Editing a nanobody against the co-chaperonin GroES

The starting design was a nanobody modelled against the N-terminal stretch and neighboring strands and loops of bacterial GroES.

Target sequence: MKIQPLGDRVVVKPIEQESKTKSGIIIPDTVEKEKPEQAEVLAVGPGKMLENGQRQIMEVQVGQKVMFKKWAPDEVEIDKQKYLIIKSEDVIAIVE

Starting design: QVQLQESGGGLVQAGGSLRLSCAASGSFDIPLIMGWYRQAPGKLRELVAAILKSGSTTYADSVKGRFTISRDNAKNTVYLQMNSLKAEDTAVYYCNAWVGRTGYVEQYWGQGTQVTVSS

Predicted structure:
């Protein structure tokens, strides 16, 4: 299978966040919080075509770890694994 | 063209251990994701474990605590250490990889290696 993101889309593999249930403690989520989710970049689109005829410069690169807004992504399931397709504007930060 | 070659399968008694290896070869960069799937006769193929180039791992619930995935990025090789094996672990184990290309990512599969756990 081949995945080619269009425009400013970025294909990422989400990094599982570990639950603290090993000790049997499940913290009730009384915080509305929103934690930015993390993922590793698998593919980067060519950028949007701008009105001046140039392509948007994509700020992320394949292999980088990024943080993004948890409600932004479209989920895709391939062979029982989840992948995300997100817009470049919904990427918050590159994590080293 | 990327090729994935599994090794290390075989027959083992319940409670025993096996270590699978899969080497990726061909002209390409380091695979972004490597992992293992398995399929028993008459069942759907299922994810066993996956590991990102960064070292981040994912495991199926049925193997957590018993199996450990690791990779050697210099050799483009993924390993699956399988401990405390059970009869239900009997399956063909397939290596899987996602390889980055300019503007896309592409998936590859190995031919599979048989793991048989006798009770």
């Amino acid at each position: 299978m081949k995945i080619q993101p269009l425009g400013d889309r970025v294909v990422v593999k989400p990094i599982e966040q570990e639950s603290k249930t090993k000790s049997g403690i499940i913290i009730p989520d009384t915080v509305e919080k929103e934690k930015p989710e993390q993922a590793e970049v698998l593919a980067v689109g060519p950028g949007k075509m701008l009105e001046n005829g140039q392509r948007q410069i994509m700020e992320v690169q394949v292999g980088q770890k990024v943080m993004f807004k948890k409600w932004a992504p479209d989920e895709v399931e391939i062979d029982k694994q989840k992948y995300l397709i997100i817009k470049s504007e919904d990427v918050i930060a590159i994590v080293e | 063209q990327v090729q994935l070659q599994e090794s290390g399968g075989g027959l083992v008694q319940a409670g025993g251990s096996l270590r699978l290896s899969c080497a990726a070869s061909g002209s390409f960069d380091i695979p972004l994701i490597m992992g293992w799937y398995r399929q028993a006769p008459g069942k759907l193929r299922e994810l066993v474990a996956a590991i990102l180039k960064s070292g981040s791992t994912t495991y199926a619930d049925s193997v957590k605590g018993r199996f450990t995935i690791s990779r050697d990025n210099a050799k483009n090789t993924v390993y699956l250490q399988m401990n405390s094996l059970k009869a239900e672990d009997t399956a063909v184990y397939y290596c899987n990889a996602w390889v980055g290309r300019t503007g896309y990512v592409e998936q590859y599969w190995g031919q599979g290696t048989q793991v048989t756990v006798s009770s």

Numbering is sequential along each chain and follows no antibody scheme. The binder's CDR3 ran beside the target's N-terminus, with Val105 and Gln107 pairing backbone to backbone with target Ile3 and Met1. CDR1 rested around target Leu42, CDR2 around target Glu40, and framework Tyr37 and Leu47 against target Gln81. All structures and binding effects here were computed, and none was measured.

The first step put glutamine in place of Trp98 and tyrosine in place of Val105. Trp98 had lain against target Met1, Ile3, Ile78 and Tyr83, hydrogen-bonding to the last, and Val105 against target Leu42 and Ala43. The variant ranked far lower than the start and had no reliable pose. Losing the broad indole surface, crowding the valine's site, or both could have been responsible.

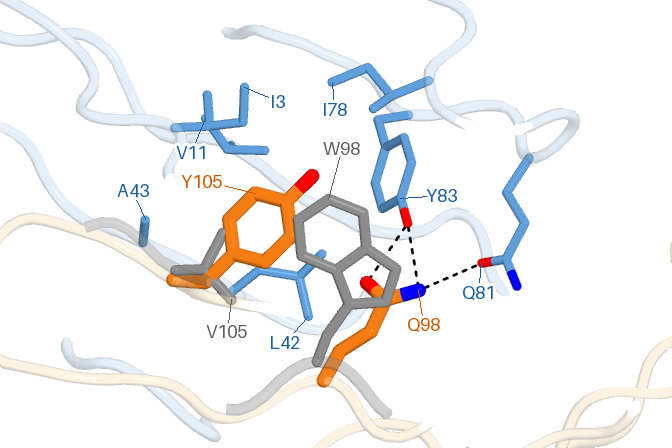
Binder Gln98 and Tyr105 (orange) overlie the old side chains (gray), with target Ile3, Leu42, Ile78 and Tyr83 in blue. The close-ups each come from a single predicted structure, whose polar contacts are dashed; the text goes by what most predictions agree on, which may be fewer bonds.

Next came serine in place of Ile33, which had rested on target Lys13 and Leu42, and phenylalanine in place of Gly103, which had grazed target Ile3, Gln4, Pro5 and Val44. This design was predicted to bind far more weakly than the start. Its placement was uncertain, but serine offers little packing surface, and CDR3 may have needed glycine's flexibility.

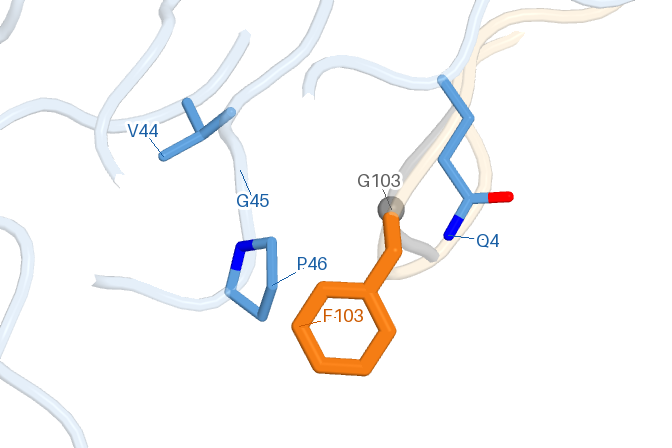
Phenylalanine in place of binder Gly103 is shown with target Gln4, Val44 and Pro46.

The third step tried glutamine in place of Ile33, beside target Lys13 and Leu42, and tryptophan in place of Tyr104, which had lain on target Lys2 and Gln4. The pair ranked higher than the start and was carried forward. Gln33 hydrogen-bonded to target Tyr83, while Trp104 kept the tyrosine's partners. Either the new bond or the wider ring could have helped.

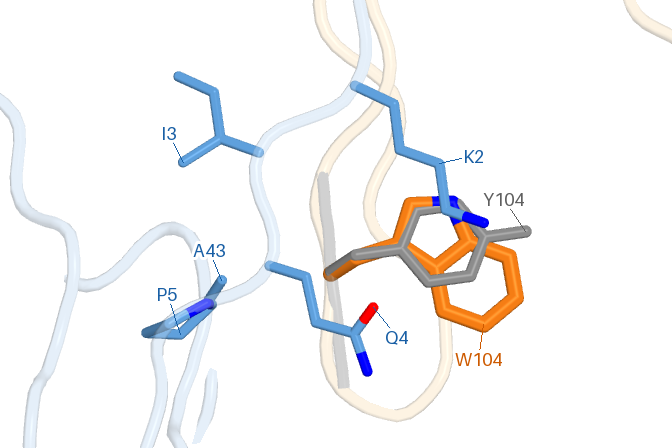
Tryptophan in place of binder Tyr104 appears with target Lys2, Ile3 and Gln4.

Leucine then went in place of Lys53, which had only brushed target Glu40, and isoleucine in place of Val105, on target Leu42 and Ala43. The result was superior by the score and became the best design so far. The Leu53 backbone hydrogen-bonded to target Glu40, and Ile105 kept the valine's contacts while also packing against target Ile3. Its extra carbon may have filled hydrophobic space, though neither edit was tested alone.

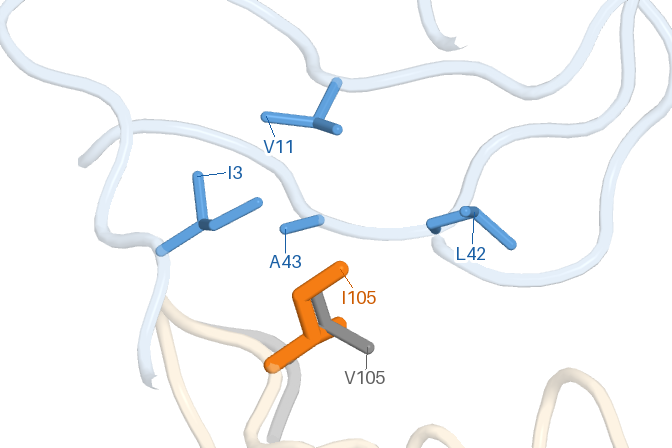
Isoleucine in place of binder Val105 is drawn with target Ile3, Val11, Leu42 and Ala43.

The fifth step put isoleucine back in place of Gln33, by then hydrogen-bonded to target Gln81 and Tyr83, and glutamate in place of Gln107, which had touched target Met1 and hydrogen-bonded to target Asp79. The variant was expected to be a much weaker binder than the best design so far. Ile33 traded those polar bonds for packing on target Lys13 and Leu42. Glu107 held on to target Met1 but set a negative charge near Asp79, probably turning an attraction into repulsion.

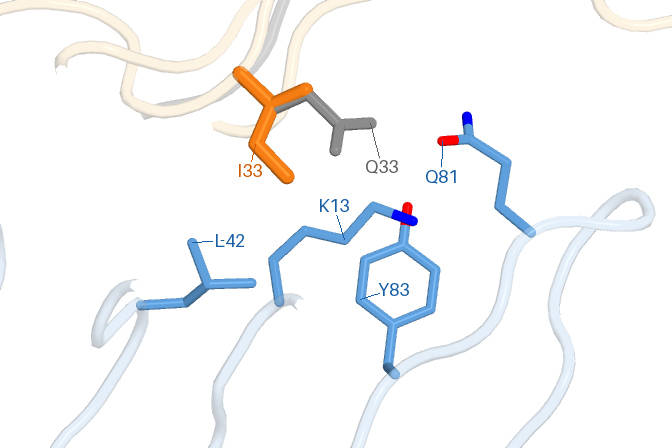
Isoleucine in place of binder Gln33 is shown with target Lys13, Leu42, Gln81 and Tyr83.

Threonine in place of Leu32 was paired with phenylalanine in place of Leu52. Leu32 had covered target Leu42 and Val62, and Leu52 had leaned on target Lys13 and Glu40. Against the best design so far, the edits were computed to be highly unfavorable. No dependable pose emerged; threonine may have been too short and polar for its patch, or phenylalanine too bulky.

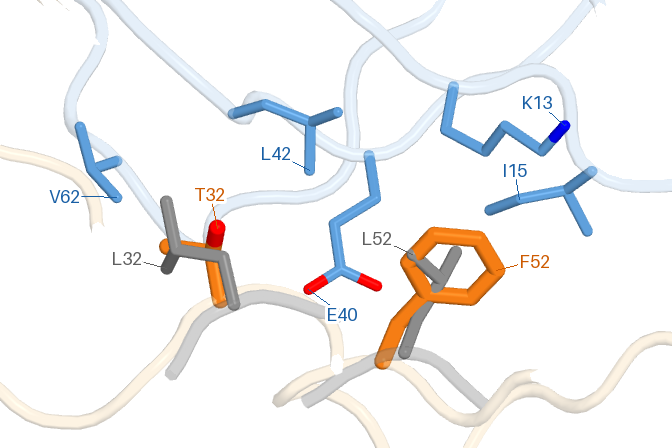
The edits to binder Thr32 and Phe52 appear with target Lys13, Glu40, Leu42 and Val62.

The seventh step placed arginine in place of Ile30 and valine in place of Pro31, CDR1 residues with no lasting hold on the target. This design was predicted to bind more tightly, and it became the best design so far. Arg30 hydrogen-bonded to the backbone of target Val62, while Val31 still made no consistent contact. Arginine's reach plausibly extended the interface, although removing proline might also have relaxed the loop.

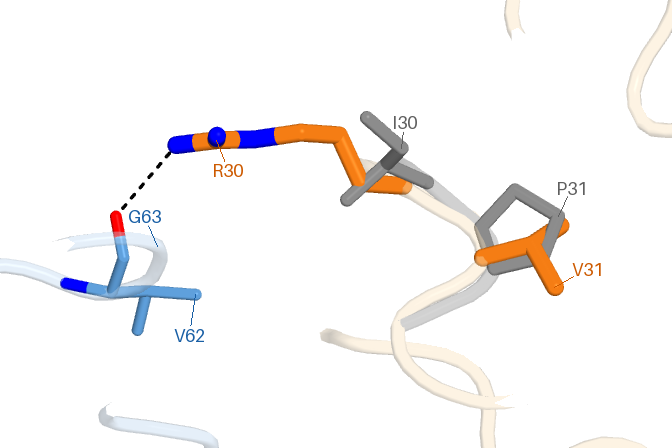
The edits to binder Arg30 and Val31 are drawn with target Val62 and Gly63.

Tyrosine was next tried in place of both Trp98, on the patch around target Ile78 and Tyr83, and Ile105, then resting on target Ile3 and Leu42. The variant ranked far below the best design so far and could not be placed with confidence. A smaller ring may have underfilled the tryptophan's site, and a ring at binder position 105 may again have lacked room.

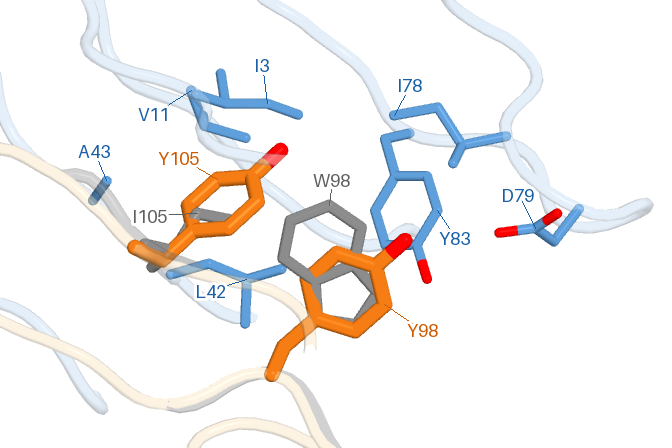
The edits to binder Tyr98 and Tyr105, laid onto the earlier design's pose, appear with target Ile3, Leu42, Ile78 and Tyr83.

The ninth step put tyrosine in place of Trp104, on target Lys2 and Gln4, and proline in place of Ile105, on target Ile3 and Leu42. By the score it was far inferior to the best design so far. Tyr104 packed only on target Gln4. Pro105 touched target Leu42 and Ala43 and kept a backbone bond to Ile3, but no longer packed against it. Binder Trp98 also lost its packing on target Tyr83, suggesting that CDR3 as a whole sat less snugly.

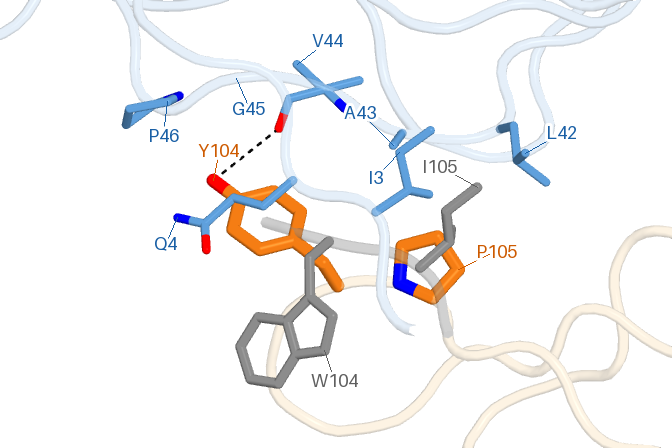
The edits to binder Tyr104 and Pro105 are shown with target Ile3, Gln4, Leu42 and Ala43.

Glutamate in place of Gln33, the partner of target Gln81 and Tyr83, came with leucine in place of Ile105, on target Ile3 and Leu42. The design ranked lower than the best design so far. Glu33 kept target Tyr83 and formed a salt bridge with Lys13, but lost Gln81. Leu105 added target Val11 and Ala43, and binder Glu106 settled against target Lys2. These gains do not explain the result; the cost of partly burying a charge is one possibility.

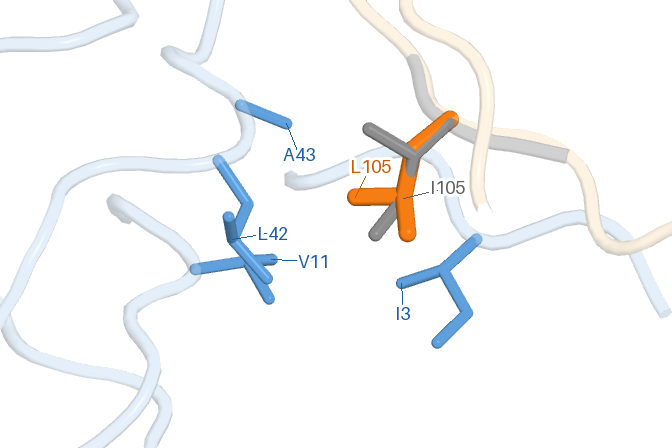
Leucine in place of binder Ile105 appears with target Ile3, Val11, Leu42 and Ala43.

The eleventh step tried serine in place of Leu32, on target Leu42 and Val62, and aspartate in place of Leu52, on target Lys13 and Glu40. Predicted binding was far weaker than for the best design so far, with no trustworthy pose. Both edits removed hydrophobic surface, and target Glu40 may have repelled the aspartate.

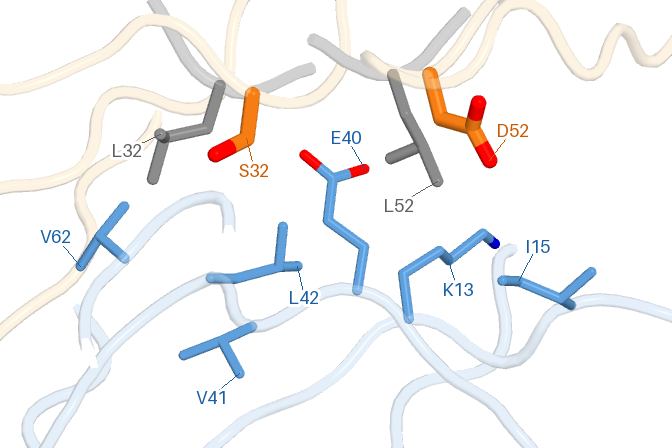
The edits to binder Ser32 and Asp52 are drawn with target Lys13, Glu40, Leu42 and Val62.

Tyrosine then went in place of Leu53, whose backbone had bonded to target Glu40, and isoleucine in place of Gly103, which had skimmed target Gln4, Pro5 and Val44. The pair ranked far lower than the best design so far. Tyr53 lost the bond, Ile103 touched the target as lightly as glycine had, and binder Glu106 gained packing on target Lys2. The missing bond or strain in CDR3 could account for the drop.

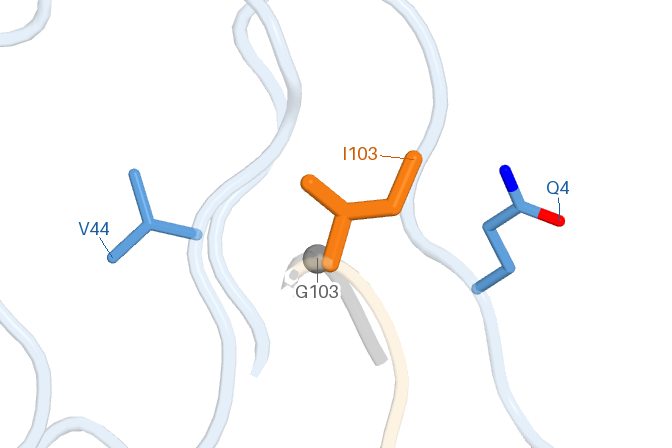
Isoleucine in place of binder Gly103 is shown with target Gln4 and Val44.

The thirteenth step put isoleucine in place of Leu52, on target Lys13 and Glu40, and glutamine in place of Glu106, in faint contact with target Met1 and Lys2. Relative to the best design so far, this was computed to be very unfavorable. Both positions kept their contacts, while binder Ser56 gained packing on target Ile15 and binder Ile105 lost its packing on target Ile3. Such small shifts do not readily explain so large a fall.

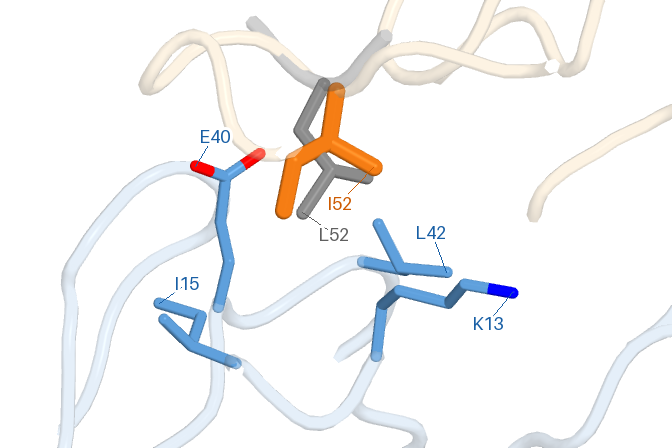
Isoleucine in place of binder Leu52 appears with target Lys13, Ile15 and Glu40.

Arginine in place of Leu32, on target Leu42 and Val62, was combined with tyrosine in place of Trp98, on target Met1, Ile3, Ile78 and Tyr83. The variant was expected to be a far weaker binder than the best design so far. Its pose was unresolved, perhaps because one hydrophobic patch now faced a charge and the other a smaller ring.

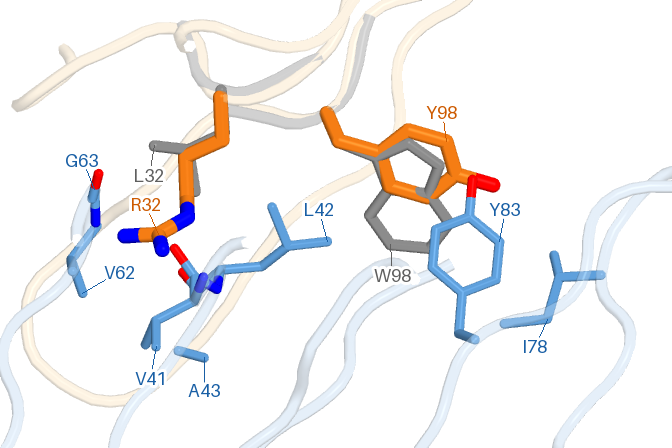
The edits to binder Arg32 and Tyr98, laid onto the earlier design's pose, appear with target Leu42, Val62, Ile78 and Tyr83.

The fifteenth step introduced tyrosine in place of both Gln33, bonded to target Gln81 and Tyr83, and Leu52, against target Lys13 and Glu40. It proved far inferior by the score to the best design so far and gave no convincing placement. The rigid rings may have been too large for sites that had held slimmer side chains.

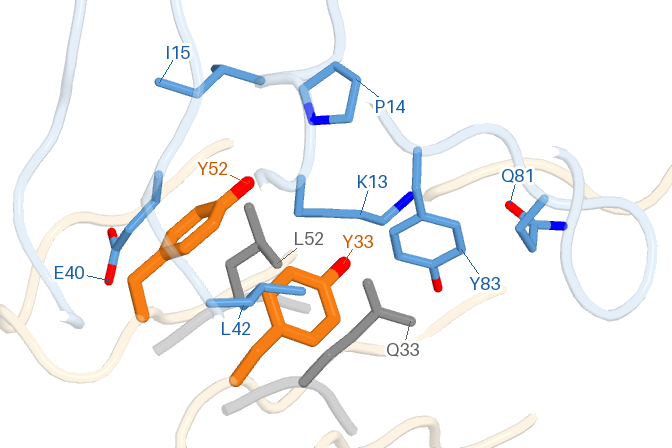
The edits to binder Tyr33 and Tyr52 are shown with target Lys13, Glu40, Gln81 and Tyr83.

Asparagine in place of Leu32, on target Leu42 and Val62, accompanied isoleucine in place of Gly103, loosely beside target Gln4, Pro5 and Val44. The design was predicted to bind much more weakly than the best design so far. Asn32 hydrogen-bonded to the backbone of target Leu42, Ile103 met target Gln4, and binder Glu106 met target Lys2. These contacts apparently could not repay the loss of leucine's packing or glycine's freedom.

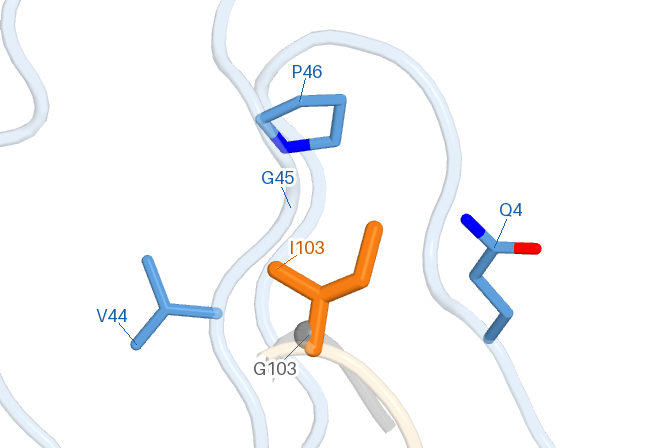
Isoleucine in place of binder Gly103 is drawn with target Gln4, Val44, Gly45 and Pro46.

The seventeenth step put arginine in place of Leu32, on target Leu42 and Val62, and valine in place of Gly103, near target Gln4, Pro5 and Val44. It ranked far lower than the best design so far, and no pose was credible. A charge on the nonpolar patch and a branched residue stiffening CDR3 were both plausible causes.

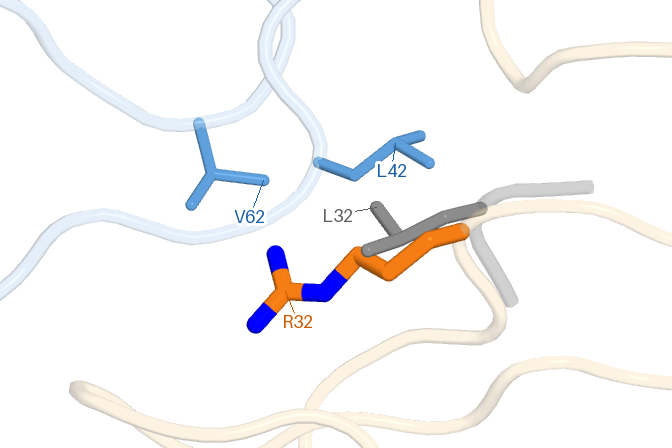
Arginine in place of binder Leu32 appears with target Leu42 and Val62.

The best design overall came from the seventh step and carried Arg30, Val31, Gln33, Leu53, Trp104 and Ile105. It ranked far higher than the start, and its interface was predicted with moderate confidence.

Final design: QVQLQESGGGLVQAGGSLRLSCAASGSFDRVLQMGWYRQAPGKLRELVAAILLSGSTTYADSVKGRFTISRDNAKNTVYLQMNSLKAEDTAVYYCNAWVGRTGWIEQYWGQGTQVTVSS

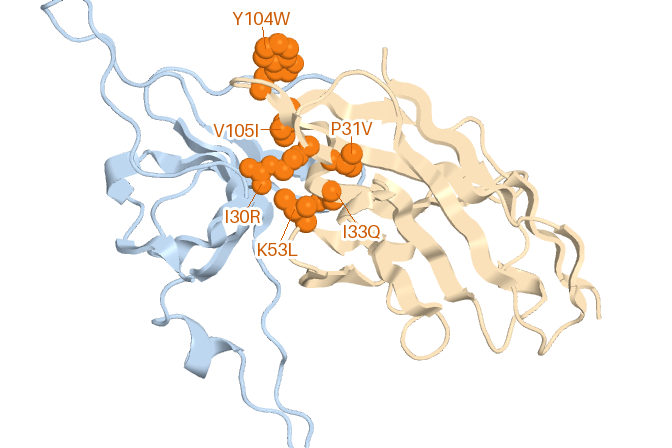
The whole final complex shows the target in pale blue and the binder in pale orange, with side chains that differ from the start as orange spheres.

Since every edit came paired with another, the preferences of single positions remain inferences. The predictions favored a CDR3 whose backbone paired with target Met1 and Ile3, with tryptophan at binder position 98 over target Ile78 and Tyr83, a broad aromatic at 104 on target Lys2 and Gln4, and isoleucine at 105 against target Ile3 and Leu42. They also favored leucine at binder position 32, on target Leu42 and Val62, and at 52, on target Lys13 and Glu40.

Around that packing, the favored designs offered hydrogen bonds: a neutral amide at binder position 33 for target Gln81 and Tyr83, another at 107 for target Asp79, and arginine at 30 for the backbone of target Val62. Binder Leu53 and Ser54 held target Glu40, and the unedited framework Tyr37 held target Asp79 and Gln81. The predictions went against designs with polar or charged residues at binder position 32, acids at 33, 52 or 107, rings at 52 or 105, proline at 105, or replacements for Trp98 or Gly103. Even swaps between leucine and isoleucine appeared in lower-ranked designs, and added contacts alone did not ensure tighter predicted binding.